# Mutating a minibinder against a bacterial acyl-CoA thioesterase

The binder covered the C-terminal stretch of a bacterial acyl-CoA thioesterase, where a short strand offered exposed backbone and two aromatic rings amid charged side chains. All structures and outcomes here were computed, and none was tested experimentally.

Target sequence: MKFEKQIEVRWADVDQNRHVRHSAYYDYGAHIRIACLDQAGYDADRLGEEGIGPILFHEECSFLKEIKSNDIITINLLKGNLHRDGLKFTLHHELFDQAGKKLAHITVKGAWMDLNRRRLTVPPQALREAFENLDAGEAFSYKK

Starting binder, 71 residues: DDELTDEEIERMARDVEDYLIKRLGMTKKEAKKVFLQLKKLSLGGRIEVEKNGRRAVIYRDKDGDLVVRLQ

The binder's third strand paired with the target's backbone at Glu138, Phe140 and Tyr142, and its first helix lay alongside. Each trial was compared with the reference, the best design up to that point. Mutated residues always belong to the binder.

## Trial 1

With phenylalanine in place of Val68, predicted affinity was lower. Val68, in the third strand, had hydrogen-bonded through its backbone to the target's Phe140 and packed against it. The variant could not be placed reliably, perhaps because a rigid ring crowded that pairing.

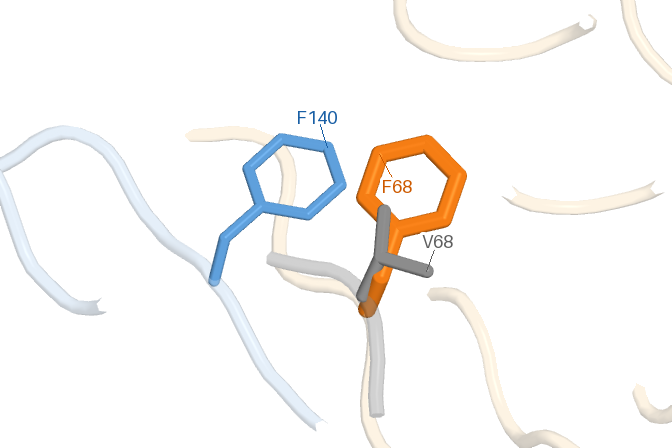
Phenylalanine (orange) in place of Val68 (gray), overlaid on the earlier pose beside target Phe140 (blue). These views use one predicted model apiece and draw its polar contacts as dashes; only those that persist from model to model count as bonds in the text.

## Trial 2

Lysine in place of Leu4 reduced predicted binding. This N-terminal loop residue had made no steady target contact, so lost contacts did not explain why the pose became uncertain. Repulsion from the target's Arg84 was one possibility.

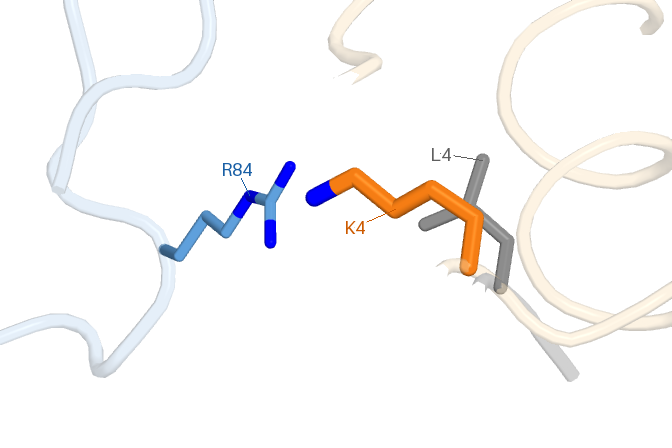
Lysine in place of Leu4, overlaid on the earlier pose with target Arg84.

## Trial 3

The variant with isoleucine in place of Tyr19 was predicted to bind more weakly. From the first helix, the tyrosine had rested on the target's Ala136, Glu138 and Phe140 and hydrogen-bonded to the Glu138 backbone. Isoleucine has neither that reach nor a hydroxyl, which may be why no dependable pose emerged.

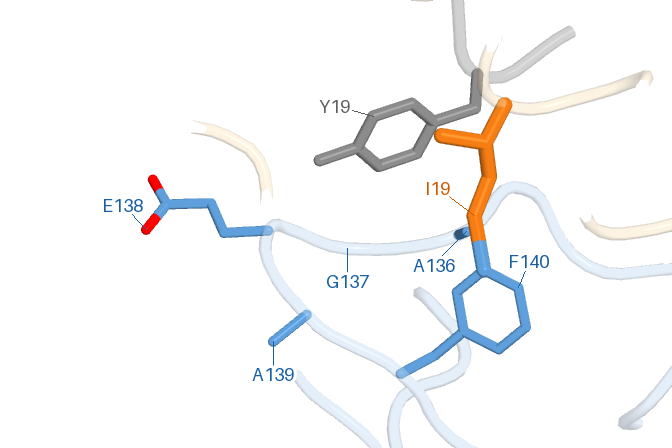
Isoleucine in place of Tyr19, with target Ala136 through Phe140.

## Trial 4

Isoleucine in place of Leu4, glutamate in place of Asp15 and phenylalanine in place of Tyr19 together lowered predicted affinity. Asp15, in the first helix, had formed a salt bridge with the target's Lys79 and a hydrogen bond with Tyr142. Lengthening it or removing the Tyr19 hydroxyl could have upset the polar contacts, but the unresolved pose could not be blamed on one mutation.

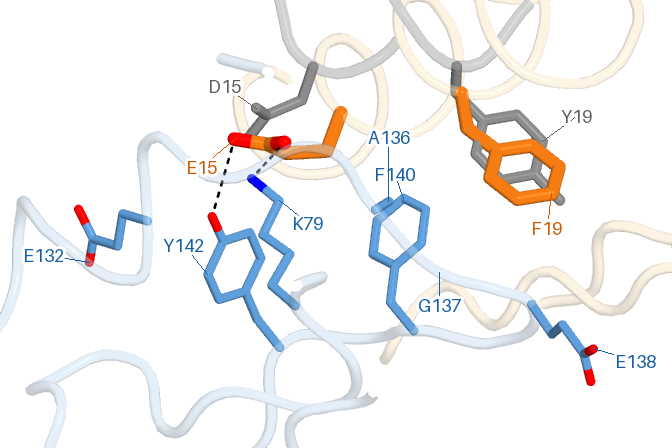
Glutamate in place of Asp15 and phenylalanine in place of Tyr19, with target residues including Lys79, Glu138, Phe140 and Tyr142.

## Trial 5

Predicted binding was reduced with asparagine in place of Leu66 and arginine in place of Leu70. Both leucines had paired with the target strand, Leu66 packing against its Phe140 and Leu70 against its Glu138. Polar replacements may have weakened that packing, though the model gave no trustworthy arrangement to inspect.

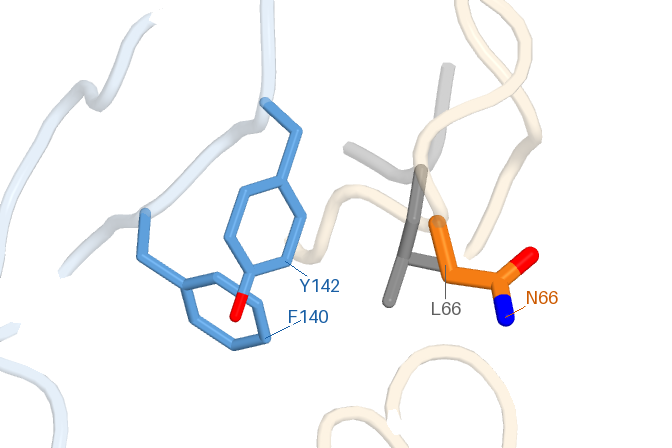
Asparagine in place of Leu66, overlaid on the earlier pose with target Phe140 and Tyr142.

## Trial 6

Glutamate in place of Val67 and alanine in place of Val68 improved predicted binding. Val67 had only grazed the target, whereas Glu67 lay against its Ser141 and formed a salt bridge with Lys143. Ala68 kept both the backbone bond and the packing with Phe140.

Elsewhere, the binder's Leu4, Met12 and Val16 came to touch the target's Arg84, Tyr142 and Phe140, respectively, while Leu66 lost its contacts and Asp65 a hydrogen bond. The new charge pair or a closer approach of the helix could have helped. Both mutations entered the reference.

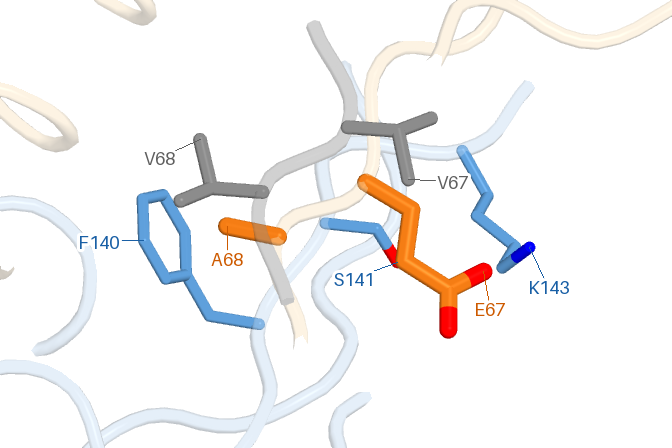
Glutamate in place of Val67 and alanine in place of Val68, with target Phe140, Ser141 and Lys143.

## Trial 7

Aspartate in place of Glu67 and methionine in place of Ala68 left predicted binding essentially unchanged. The shorter acid still touched the target's Ser141 but lost the bridge to Lys143, and methionine preserved the Phe140 contacts. Other contacts with Arg84 came and went. Position 68 apparently had room for a long, flexible side chain, but the reference was kept.

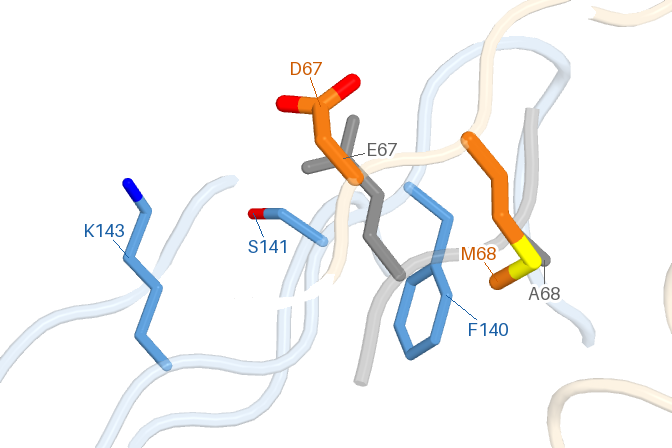
Aspartate in place of Glu67 and methionine in place of Ala68, with target Phe140, Ser141 and Lys143.

## Trial 8

With tyrosine in place of Arg11 and lysine in place of Ala68, predicted affinity was much lower. In the reference, Arg11 reached from the first helix to form a salt bridge with the target's Glu132. Removing that charge, or adding one beside the Phe140 ring, might explain the failure to find a convincing pose.

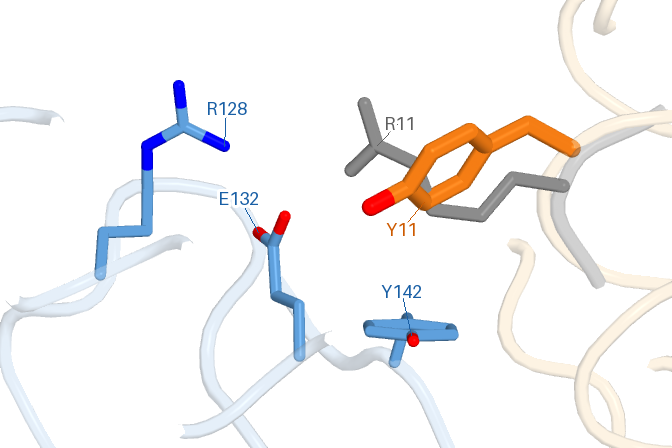
Tyrosine in place of Arg11, overlaid on the earlier pose with target Arg128, Glu132 and Tyr142.

## Trial 9

A variant carrying serine in place of Asp1, glutamine in place of Arg11 and isoleucine in place of Leu70 was predicted to bind far more weakly. Asp1 had no steady contact, but Arg11 had paired with the target's Glu132 and Leu70 with Glu138. The missing charge was again a suspect, although the complex was too uncertain to separate the effects.

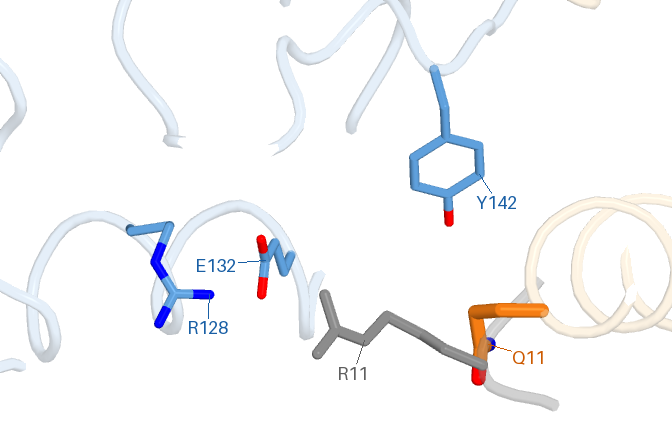
Glutamine in place of Arg11, with target Arg128, Glu132 and Tyr142.

## Trial 10

Glutamine in place of Met12 raised predicted affinity. Both side chains packed from the first helix against the target's Tyr142, so the contacts offered no clear explanation. An amide may simply suit the polar surroundings of that ring. Gln12 joined the reference.

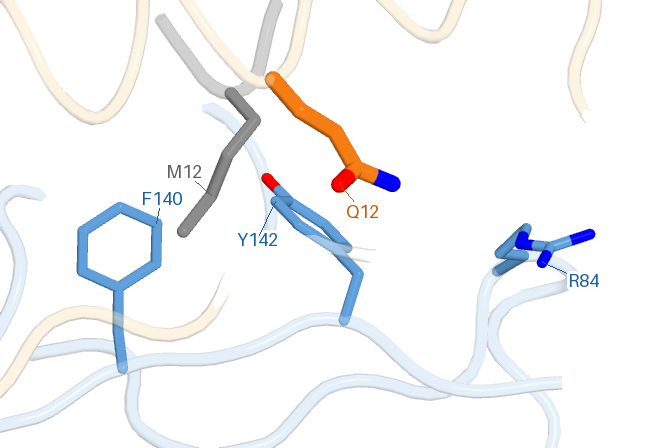
Glutamine in place of Met12, with target Arg84, Phe140 and Tyr142.

## Trial 11

Proline in place of Leu4 and serine in place of Tyr19 sharply reduced predicted binding. Proline still touched the target's Arg84, but serine retained only Phe140, giving up Ala136 and Glu138. The binder's Lys22 and Arg23 also lost contacts with the target loop, although Arg23 gained a salt bridge to Glu138. A looser helix end was plausible, but proline's share was unknown.

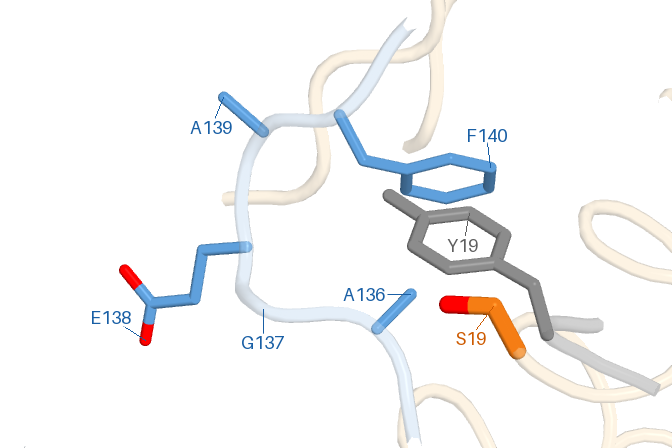
Serine in place of Tyr19, with target Ala136 through Phe140.

## Trial 12

Predicted affinity was lower with glutamine in place of Arg11 alone. In the current reference, arginine packed against and hydrogen-bonded to the target's Tyr142, while glutamine made no lasting contact. Arginine's partner varied between models, so its value probably lay in its reach and polar tip more than in one particular salt bridge.

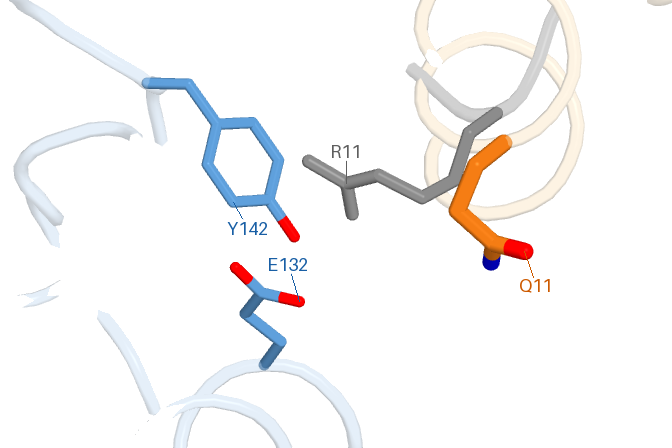
Glutamine in place of Arg11, with target Glu132 and Tyr142.

## Trial 13

The design with phenylalanine in place of Leu4, glutamate in place of Asp63 and aspartate in place of Leu70 was predicted to bind more tightly. Leucine at position 4 had touched only the target's Arg84, whereas phenylalanine also reached Tyr142, Lys143 and Lys144. An aromatic face suits such a patch, since it can lie against both rings and long basic side chains.

In its loop, residue 63 switched a backbone hydrogen bond from the target's Arg84 to Lys144, and Asp70 kept the Glu138 contacts. The binder's Glu8 gained a salt bridge to Arg84, while Arg23 lost one to Glu94. No mutation was isolated, and all three were carried forward.

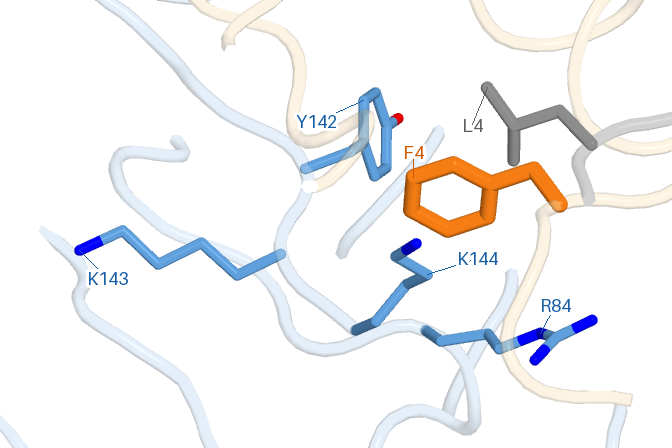
Phenylalanine in place of Leu4, with target Arg84, Tyr142, Lys143 and Lys144.

## Trial 14

Valine in place of Asp15 and serine in place of Leu66 gave much lower predicted affinity. Asp15 had linked the target's Lys79 and Tyr142, and Leu66 was by now paired with and packed against Tyr142. Valine cannot make those polar bonds and serine offers little packing, so either could have left the binder without a settled position.

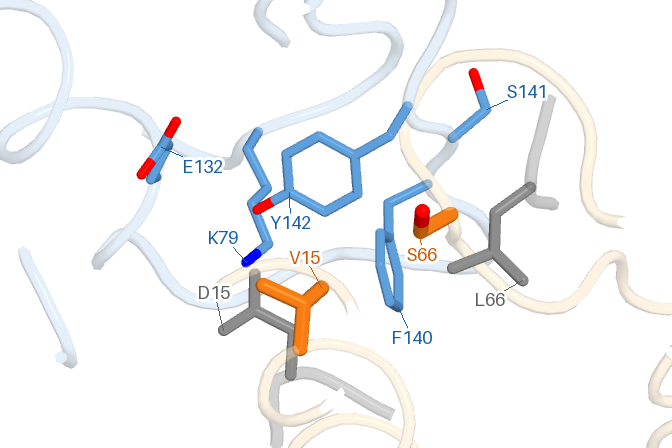
Valine in place of Asp15 and serine in place of Leu66, overlaid on the earlier pose with target residues including Lys79, Phe140 and Tyr142.

## Trial 15

Predicted binding was greatly reduced by proline in place of Phe4 and asparagine in place of Asp18. Asparagine removed a like charge near the target's Asp135, which should in principle help, but proline removed the ring lying across Arg84 and the target's last residues. That loss seemed the likelier cause, with no reliable pose to confirm it.

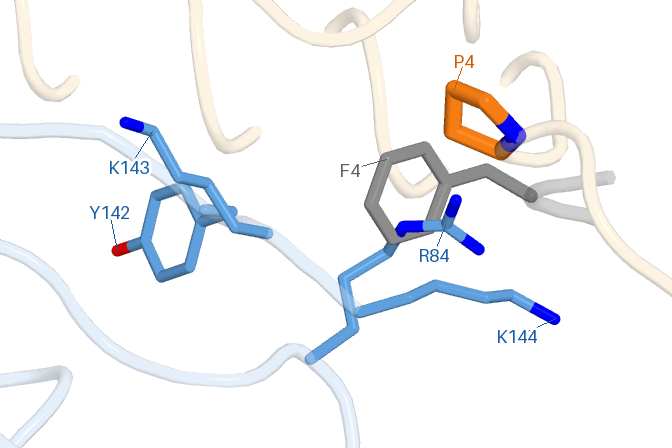
Proline in place of Phe4, with target Arg84, Tyr142, Lys143 and Lys144.

## Trial 16

With asparagine in place of Glu3, serine in place of Tyr19 and lysine in place of Arg69, the binder was predicted to bind much more weakly. The original residues had contacted the target's Arg84, the Ala136 to Phe140 stretch and Ala139, respectively. The docking became uncertain, and the damage could not be assigned to any one site.

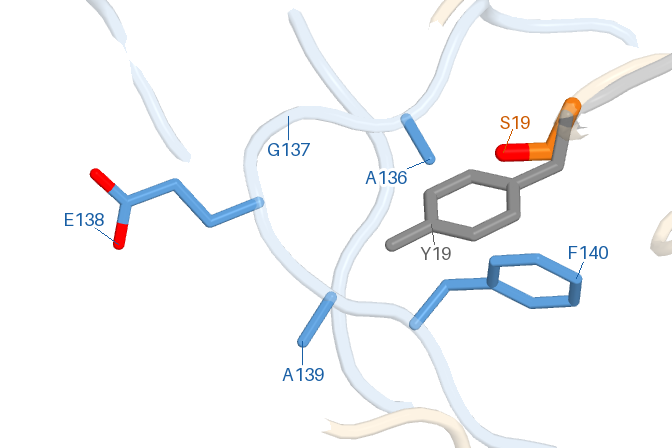
Serine in place of Tyr19, overlaid on the earlier pose with target Ala136 through Phe140.

## Trial 17

Restoring valine in place of Ala68 made predicted affinity far lower. Alanine had paired and packed with the target's Phe140, and the variant yielded no credible complex. Valine had been accommodated in the starting design and methionine in trial 7, so size alone was not the explanation. Branching next to the backbone may have conflicted with the interface as it now stood.

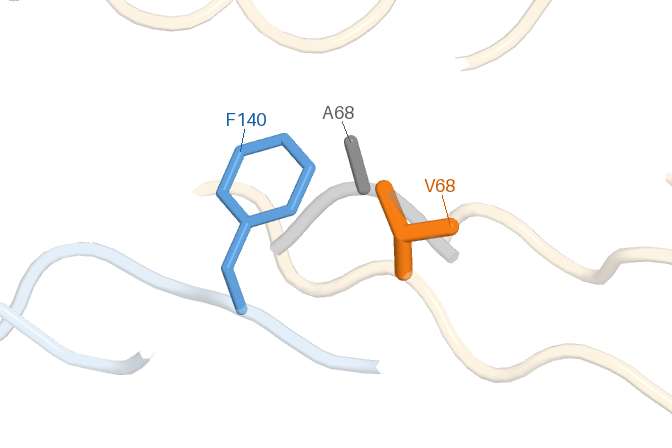
Valine in place of Ala68, with target Phe140.

## Trial 18

Tyrosine in place of Ala13, serine in place of Tyr19 and isoleucine in place of Asp70 left predicted binding about the same. Helix position 13 stayed clear of the target, Ser19 touched only its Phe140, and Ile70 kept just the backbone bond to Glu138. The binder's Val16 regained Phe140, and Arg23 regained Glu94 and Ala136, perhaps in compensation. Tyr19 was thus replaceable in this combination, but the reference stood.

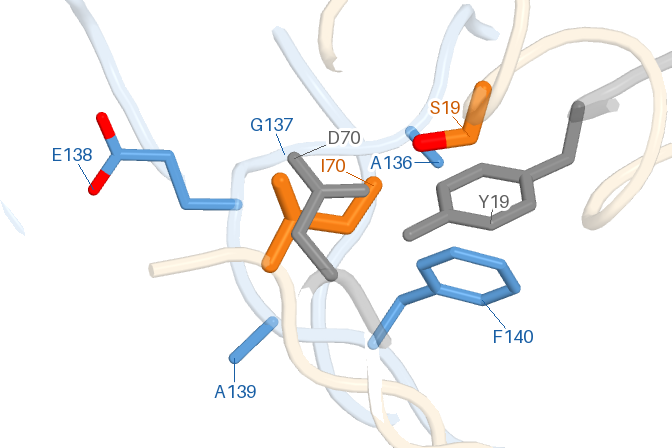
Serine in place of Tyr19 and isoleucine in place of Asp70, with target Ala136 through Phe140.

## The final design

The best design came from trial 13 and differed from the start at Phe4, Gln12, Glu63, Glu67, Ala68 and Asp70. Its predicted affinity was much higher than the starting binder's, and its interface was modelled with confidence.

Final sequence: DDEFTDEEIERQARDVEDYLIKRLGMTKKEAKKVFLQLKKLSLGGRIEVEKNGRRAVIYRDKEGDLEARDQ

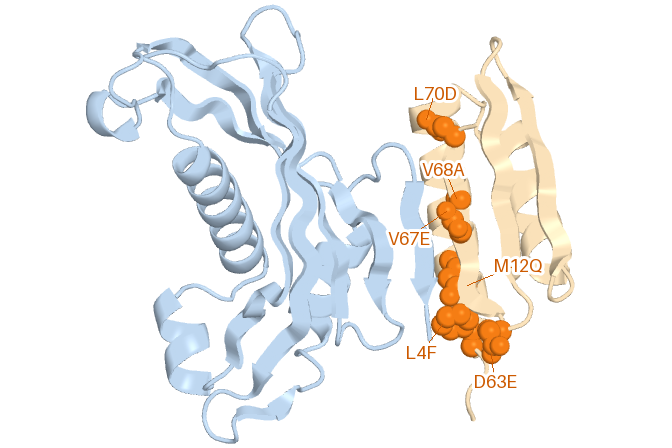
The final complex, with the target in pale blue, the binder in pale orange and the side chains that differ from the start as orange spheres.

## What the predictions favored

The predictions favored a strand pairing binder positions 66, 68 and 70 with the target's Tyr142, Phe140 and Glu138. Leucine suited position 66, and an acid was accepted at 67 beside the target's Ser141 and Lys143. Position 68 had the clearest preference, for alanine, with methionine tolerated in one combination. Position 70 took leucine, aspartate or isoleucine in suitable backgrounds, suggesting that its backbone mattered most.

Along the binder's helix, the favored residues were arginine at 11, glutamine at 12 against the target's Tyr142, and aspartate at 15 between Lys79 and Tyr142. Tyrosine at 19 was the safer choice over the target's Ala136 and Phe140, though not indispensable. The best design also laid an aromatic ring from position 4 across the target's Arg84 and C-terminus.

Single mutations argued against phenylalanine or a return to valine at 68, lysine at 4, glutamine at 11 and isoleucine at 19. Proline at 4, lysine at 68, small polar residues at 66 and replacements for Asp15 also accompanied weaker predicted binding, but were tried only alongside other mutations.